# Strands, loops and a helix: a minibinder for ribose-5-phosphate isomerase

The starting design is a 68-residue minibinder, modelled with one strand paired along a strand of bacterial ribose-5-phosphate isomerase and one helix resting beside it.

Target sequence: MTQKVKSGEAERGIMVCGTGVGASIAANKVKGIRAAVCHDIHSAHQSVEHDDVNVMCIGAKIVGSWLAQDLVESYLTAEFSTDEDCRRRVEMLHAMDAEG

Starting binder: SMERRLAAGYRFRARVEAAGVPVDVERFADPDDPEGGGAELLKNYPSSGSEAQLQTVRREFRLFFAVQ

Predicted structure:
């Protein structure tokens, strides 16, 4: 999954696991992946809008399926902001990723 | 069970692809659940994906997630 997102074959990915935490840590070790654990509607949207998250991680032991469907909707409908501050933040993440 | 998780993954992919949304679902070793699969949803929607497609993805993800 993370390799396909990195290669540009997919725009976004979603990882489902127990808590989401281990998945996000592992995904973030892959160059080009910006992964975040999102367990509320606001953070799911803001992760894309402000940080251009391309892998959302959800814990099946943390949220129920009804919230999970709303999280996916919020995540998939969000678009990265054209705000200069947001672009600069993501540019910094790209630079850090290139060094590792 | 693993069989139910696999079946849920196949269902999700089949139903979502039938609605015109190409996705892939892969299992991975989850450090928090070594027997459990993860699911990967690879979205290749143009940013303009239809409301009907979105509602299909939303509903099928709920059903998939409930089995995890």
């Amino acid at each position: 999954m993370t390799q396909k997102v990195k290669s540009g074959e997919a725009e976004r990915g979603i990882m489902v696991c127990g808590t989401g935490v281990g998945a996000s840590i592992a995904a973030n070790k892959v160059k080009g992946i910006r992964a975040a654990v999102c367990h509320d509607i606001h953070s799911a949207h803001q992760s894309v809008e402000h940080d251009d998250v391309n892998v959302m991680c959800i814990g099946a032991k943390i949220v129920g399926s009804w919230l999970a469907q709303d999280l996916v909707e919020s995540y998939l409908t969000a678009e990265f902001s054209t705000d200069e501050d947001c672009r600069r933040r993501v540019e910094m993440l790209h630079a850090m990723d290139a060094e590792g | 069970s693993m069989e139910r998780r696999l079946a849920a993954g196949y269902r999700f992919r089949a139903r979502v692809e039938a609605a015109g949304v190409p996705v892939d679902v892969e299992r991975f070793a989850d450090p928090d659940d070594p027997e459990g699969g993860g699911a990967e949803l690879l979205k290749n929607y143009p940013s303009s994906g239809s409301e009907a497609q979105l509602q299909t993805v939303r509903r099928e993800f709920r059903l998939f997630f409930a089995v995890q």

The binder's second strand and the following loop form backbone hydrogen bonds: A39 with target V16, L41 with target I14, and K43 with target E11 and R12. On the binder's second helix, F61 and F65 cover a hydrophobic patch around target V16, I58 and A68. Every structure here is a prediction, and each effect on binding comes from a computed interface score rather than an experiment.

## The pairing strand and its neighbours

Round 1 makes G38→I in the binder's second strand, and it underperforms badly in silico against the baseline, the best design so far. Glycine only grazes target V16, and the variant has no reliable placement. Crowding in this arrangement is possible but unproven.

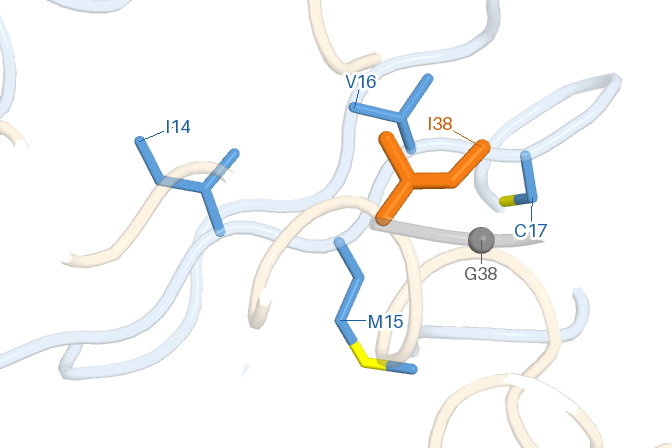
G38→I overlaid on the earlier pose, with the old residue gray, the new one orange and target I14 to C17 blue. These views use one predicted model apiece and draw its polar contacts as dashes; the text counts only contacts that most of the models share.

Round 2 combines G38→I with the loop mutations Y45→P and G49→L, and is far inferior by the score. Y45 had rested on target L76, while G49 had no lasting contact. With no dependable pose, the damage cannot be apportioned.

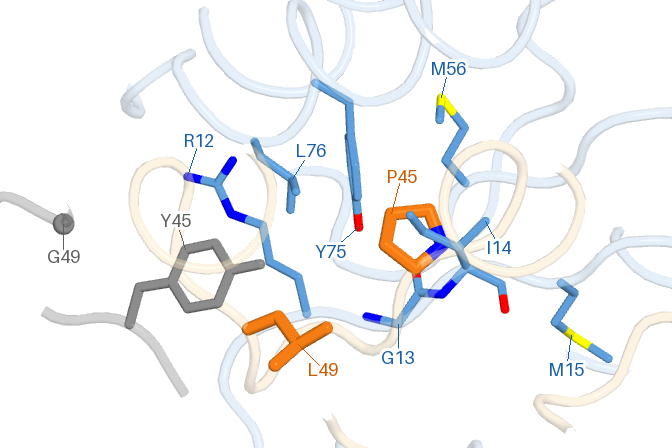
Y45→P and G49→L overlaid on the earlier pose, near target R12, Y75 and L76.

In round 3, D30→M, A39→L and F61→W underperform heavily in silico. Methionine cannot reproduce D30's hydrogen bond to the target G18 backbone, and tryptophan may overfill F61's site by target I14 and V72. Both are guesses, since the model cannot settle on a complex.

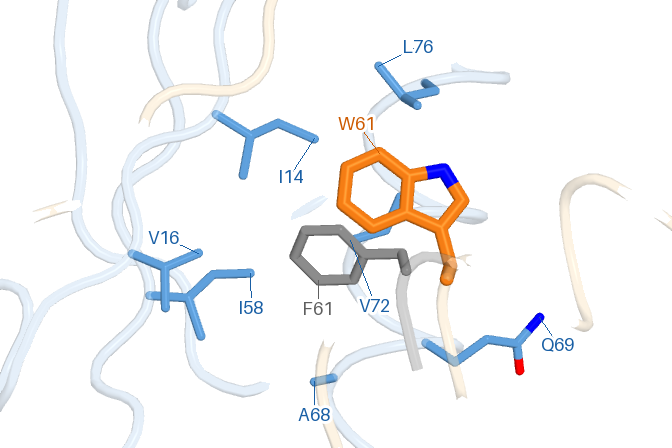
F61→W among target I14, V16, I58, A68 and V72.

Round 4 tries Y45→F alone, which is far inferior by the score. The ring that lay against target L76 loses only a hydroxyl, yet no trustworthy pose remains. The contacts do not explain this.

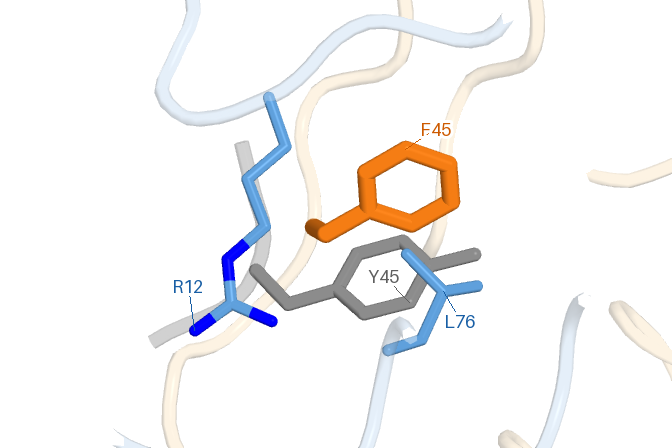
Y45→F overlaid on the earlier pose, beside target R12 and L76.

Round 5 puts F61→I, R62→V and A66→L into the second helix and sharply underperforms in silico, leaving the placement uncertain. Isoleucine may fill less of F61's hydrophobic site, and valine cannot make R62's hydrogen bond to target Q69. Both are also β-branched, which helices tend to disfavor. A66 had only brushed target S65.

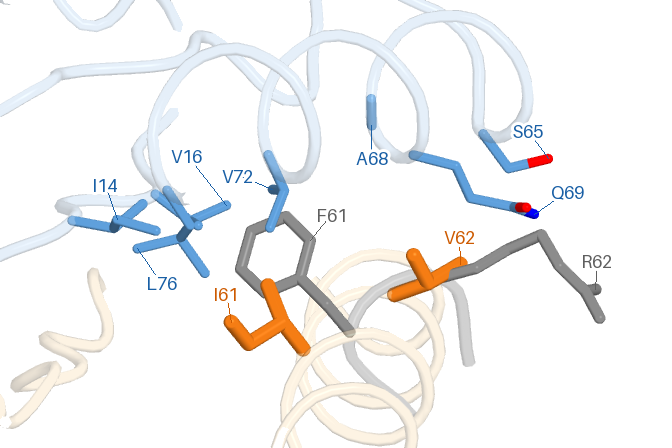
F61→I and R62→V with target I14, V16, S65 and Q69.

With E40→K, L41→M and Q55→F, round 6 is much inferior by the score. E40 had hydrogen-bonded to the target M1 backbone, L41 had paired with target I14, and Q55 had skimmed target E73. Disturbed strand pairing is plausible, but there is no credible pose to check.

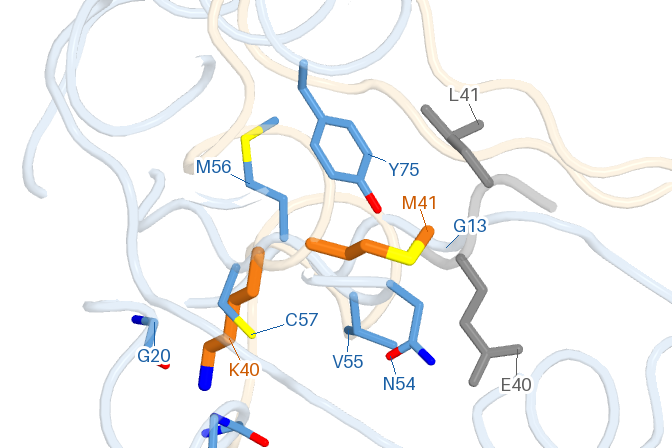
E40→K and L41→M overlaid on the earlier pose, near target G13, V55 and M56.

## The second helix and the strand beside it

Round 7, L54→N, is about level with the baseline by the score and is not kept. Leucine lies against target E73 and T77, whereas asparagine scarcely reaches T77. New hydrogen bonds, from binder S47 to target E11 and binder Q55 to target E73, may offset the lost packing.

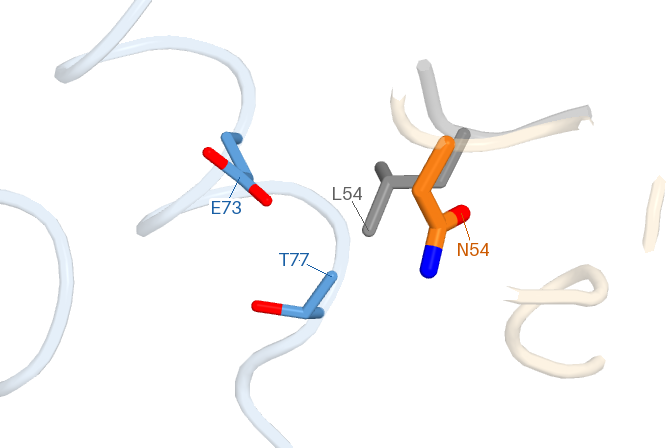
L54→N beside target E73 and T77.

Round 8 pairs G38→I with Y45→P and underperforms severely in silico. Proline replaces the ring that covered target L76, and the binder finds no convincing position. G38→I fares similarly alone, so proline's own effect is unclear.

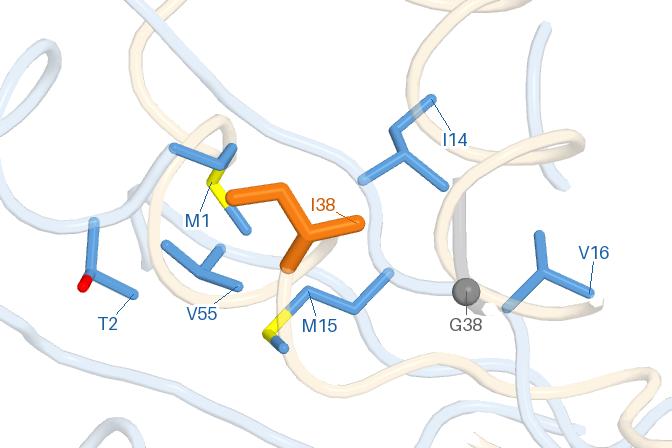
G38→I overlaid on the earlier pose, near target M1, I14, M15 and V16.

Round 9 makes R58→S in the second helix, which outperforms the baseline in silico. Arginine formed salt bridges with target D70 and E73. Serine gives those up, but still touches target Q69 and E73 and hydrogen-bonds to the latter. Binder L54 trades target E73 for L76, and binder E40 loses its hydrogen bond to target M1. A short polar residue may let the helix settle more comfortably. S58 joins the baseline.

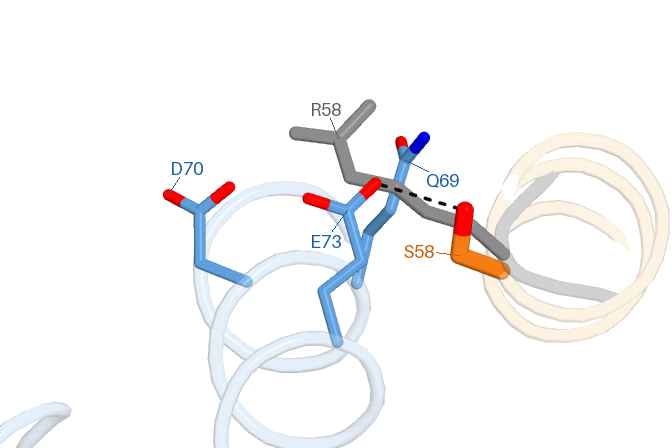
R58→S facing target Q69, D70 and E73.

## The second strand and its loop

Round 10 tests G38→I on this baseline, and it is far inferior by the score. Glycine has no steady target contact here, and the variant cannot be placed reliably, so the contacts offer no explanation.

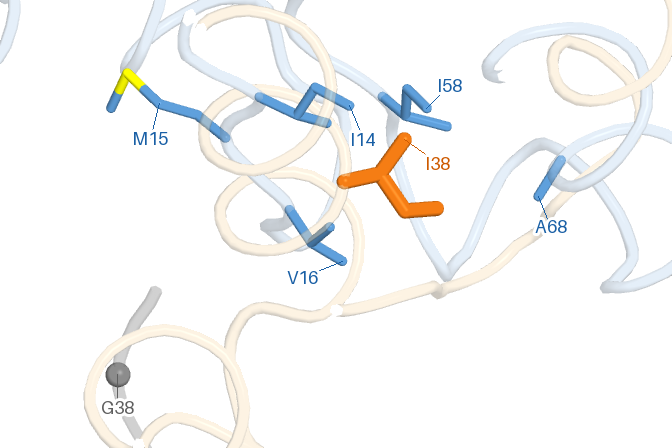
G38→I overlaid on the earlier pose, near target I14, V16 and I58.

Round 11 brings together E40→I, Y45→P and G49→L, and the trio is superior by the score. In the baseline, E40's backbone pairs with target V16. Now I40 pairs with target I14, and G38 takes over V16, putting the strand register, or which residues face which, two positions from the start. P45 rests on target E11, which tyrosine was only grazing, and L49 lightly touches target L76.

Isoleucine's preference for strands and proline's rigidity may support this alignment, though no mutation is isolated. All three carry forward.

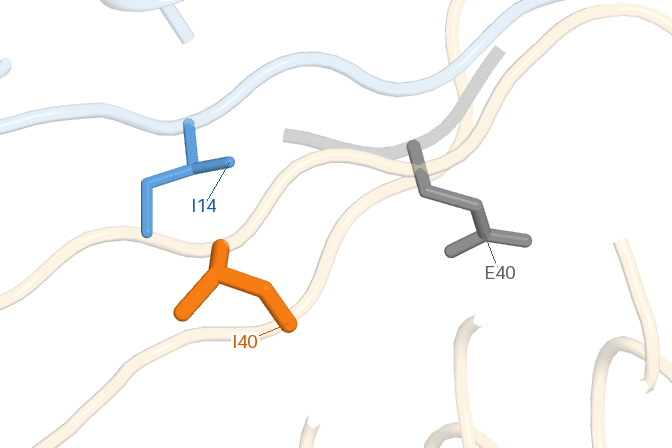
E40→I beside target I14, with the old binder overlaid on the new pose.

In round 12, I40→N, L42→E and L49→A underperform by a wide margin in silico. N40 contacts target M1 instead of pairing with I14. Position 42 exchanges backbone bonds to target E11 and R12 for a salt bridge with target K4, and A49 loses touch with the target. G38's pairing goes too, suggesting that a salt bridge cannot replace an aligned strand.

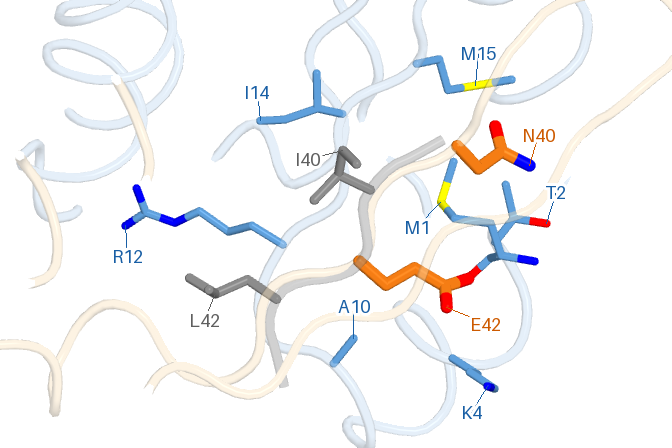
I40→N and L42→E with target M1, K4, R12 and I14.

Round 13 combines G38→I with P46→A and outperforms the baseline in silico. I38 keeps the backbone pairing with target V16. A46 retains proline's packing against target R12 and L76 and adds a backbone hydrogen bond to target E11, plausibly through the amide hydrogen that proline lacks. Binder F28 and P31 gain packing on target V16 and G22 respectively, while binder D30 loses its bond to target G18.

The shifted register may be why isoleucine is now tolerated, but whether it helps is unresolved. Both mutations are kept.

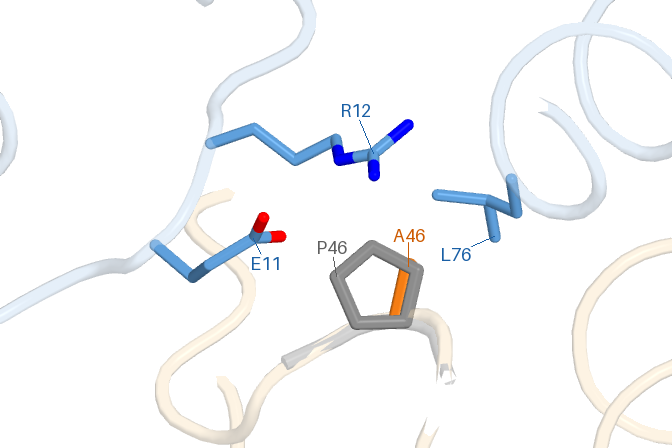
P46→A beside target E11, R12 and L76.

## The rim and the first strand

Round 14 makes R5→H and A66→Q, one in each helix, and roughly ties the baseline in silico. Histidine drops a faint contact with target V16 and C17, while glutamine packs more fully against target S65. Both positions seem peripheral, and neither mutation is kept.

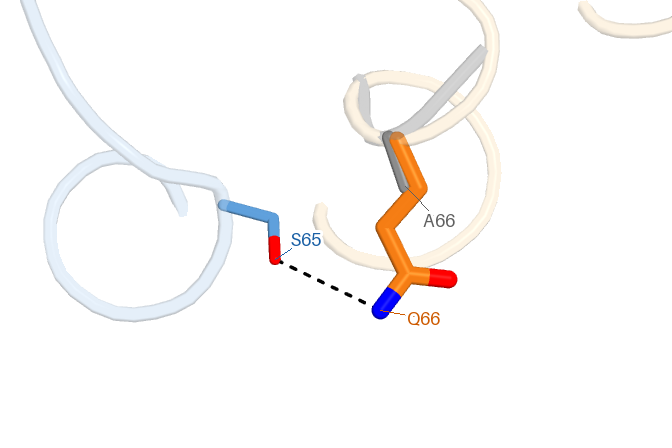
A66→Q next to target S65.

F28→I and A46→I leave round 15 essentially unchanged by the score. On the first strand, F28 spans target M15, V16, C17 and A23, whereas I28 reaches target M1 and M15. I46 preserves the backbone bond to target E11 and adds packing there. Both may be tolerated, or their effects may cancel. The baseline stands.

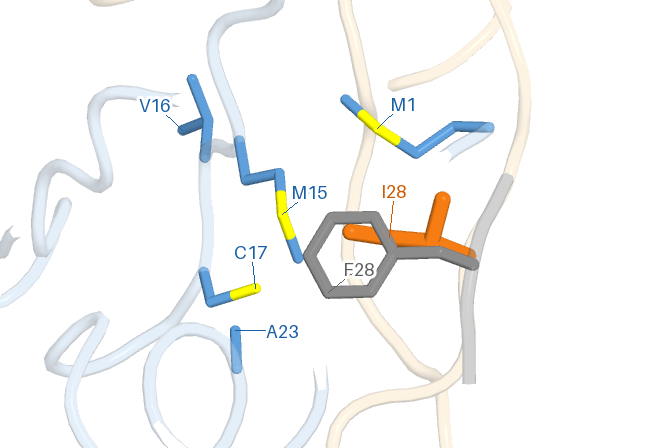
F28→I with target M1, M15, V16, C17 and A23.

## The hydrophobic patch and the backbone pairing

Round 16, I40→E with F65→I, is far inferior by the score and yields no secure pose. I40 had paired with target I14, and F65 had spread across target V16, I58, A60 and V63 to S65, plus A68. A smaller side chain may leave that surface poorly covered, and glutamate may unsettle the register.

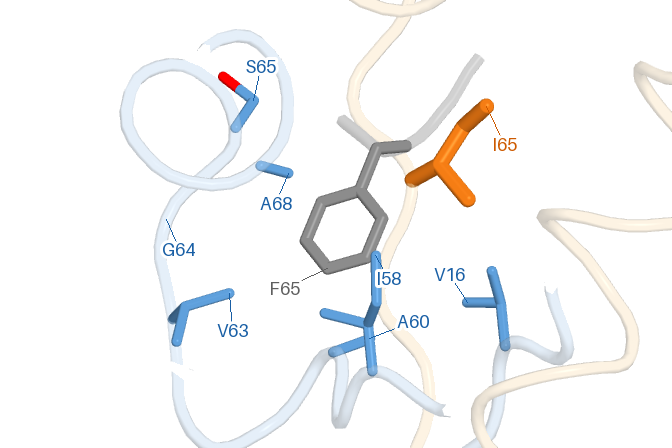
F65→I overlaid on the earlier pose, among target V16, I58, V63 and A68.

Round 17 introduces L42→P and R59→V, which underperform in silico. P42 stays loosely near target E11 and R12 but loses leucine's backbone bonds to them. Position 59 only skims target Q69 either way. Interrupted pairing is the likelier cause, since proline cannot donate a backbone hydrogen bond.

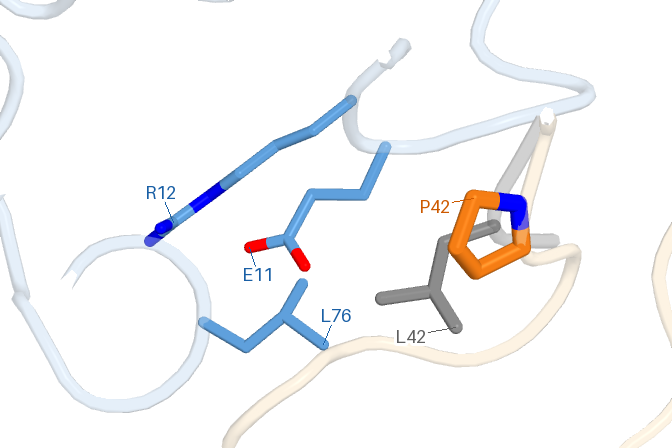
L42→P with target E11, R12 and L76.

In round 18, L54→Q, R59→W and F61→Q underperform greatly in silico. The binder shifts, and none of the three holds a steady target contact. L54 had leaned on target E73 and L76, R59 had brushed target Q69, and F61 had occupied the hydrophobic patch. Polar glutamines probably suit this helix face poorly, though tryptophan may contribute.

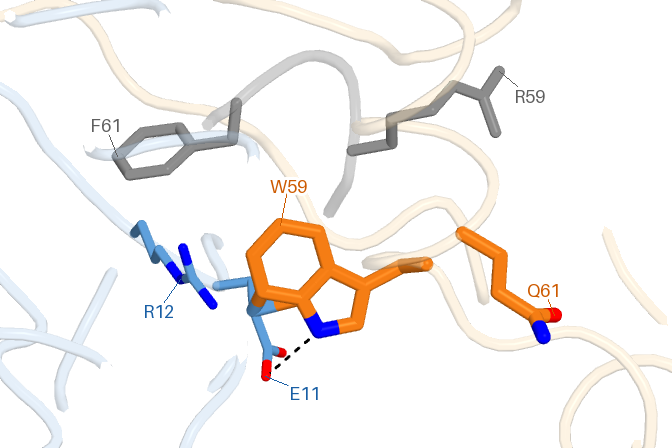
F61→Q and R59→W with target E11 and R12, the old binder overlaid on the new pose.

## The whole interface

The best design is the round 13 variant, far superior to the start by the score and with a confidently predicted interface. It carries G38→I, E40→I, Y45→P, P46→A, G49→L and R58→S.

Final binder: SMERRLAAGYRFRARVEAAGVPVDVERFADPDDPEGGIAILLKNPASSLSEAQLQTVSREFRLFFAVQ

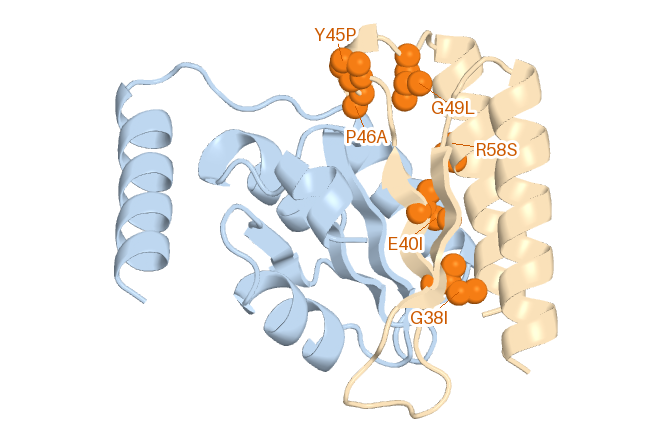
The final complex, with the target pale blue, the binder pale orange and the changed side chains as orange spheres.

The predictions favor a binder that pairs its backbone along the target's strand: position 38 with target V16, 40 with target I14, and 42 with target E11 and R12. Hydrophobic, strand-compatible residues suit these positions, although isoleucine at 38 is tolerated only in the shifted register. In the binder's loop, alanine or isoleucine at 46 allows another backbone bond to target E11.

On the helix, the favored designs keep phenylalanines at 61 and 65 over the target's hydrophobic patch and R62 against target Q69, with a small polar serine at 58 facing target E73. Binder positions 5, 28, 54 and 66 appear more forgiving.

The predictions argue against polar residues at 40, glutamate or proline at 42, and replacing either helix phenylalanine, though these warnings all come from combined mutations. Preserved backbone pairing and hydrophobic coverage appear to matter more for predicted binding than added salt bridges.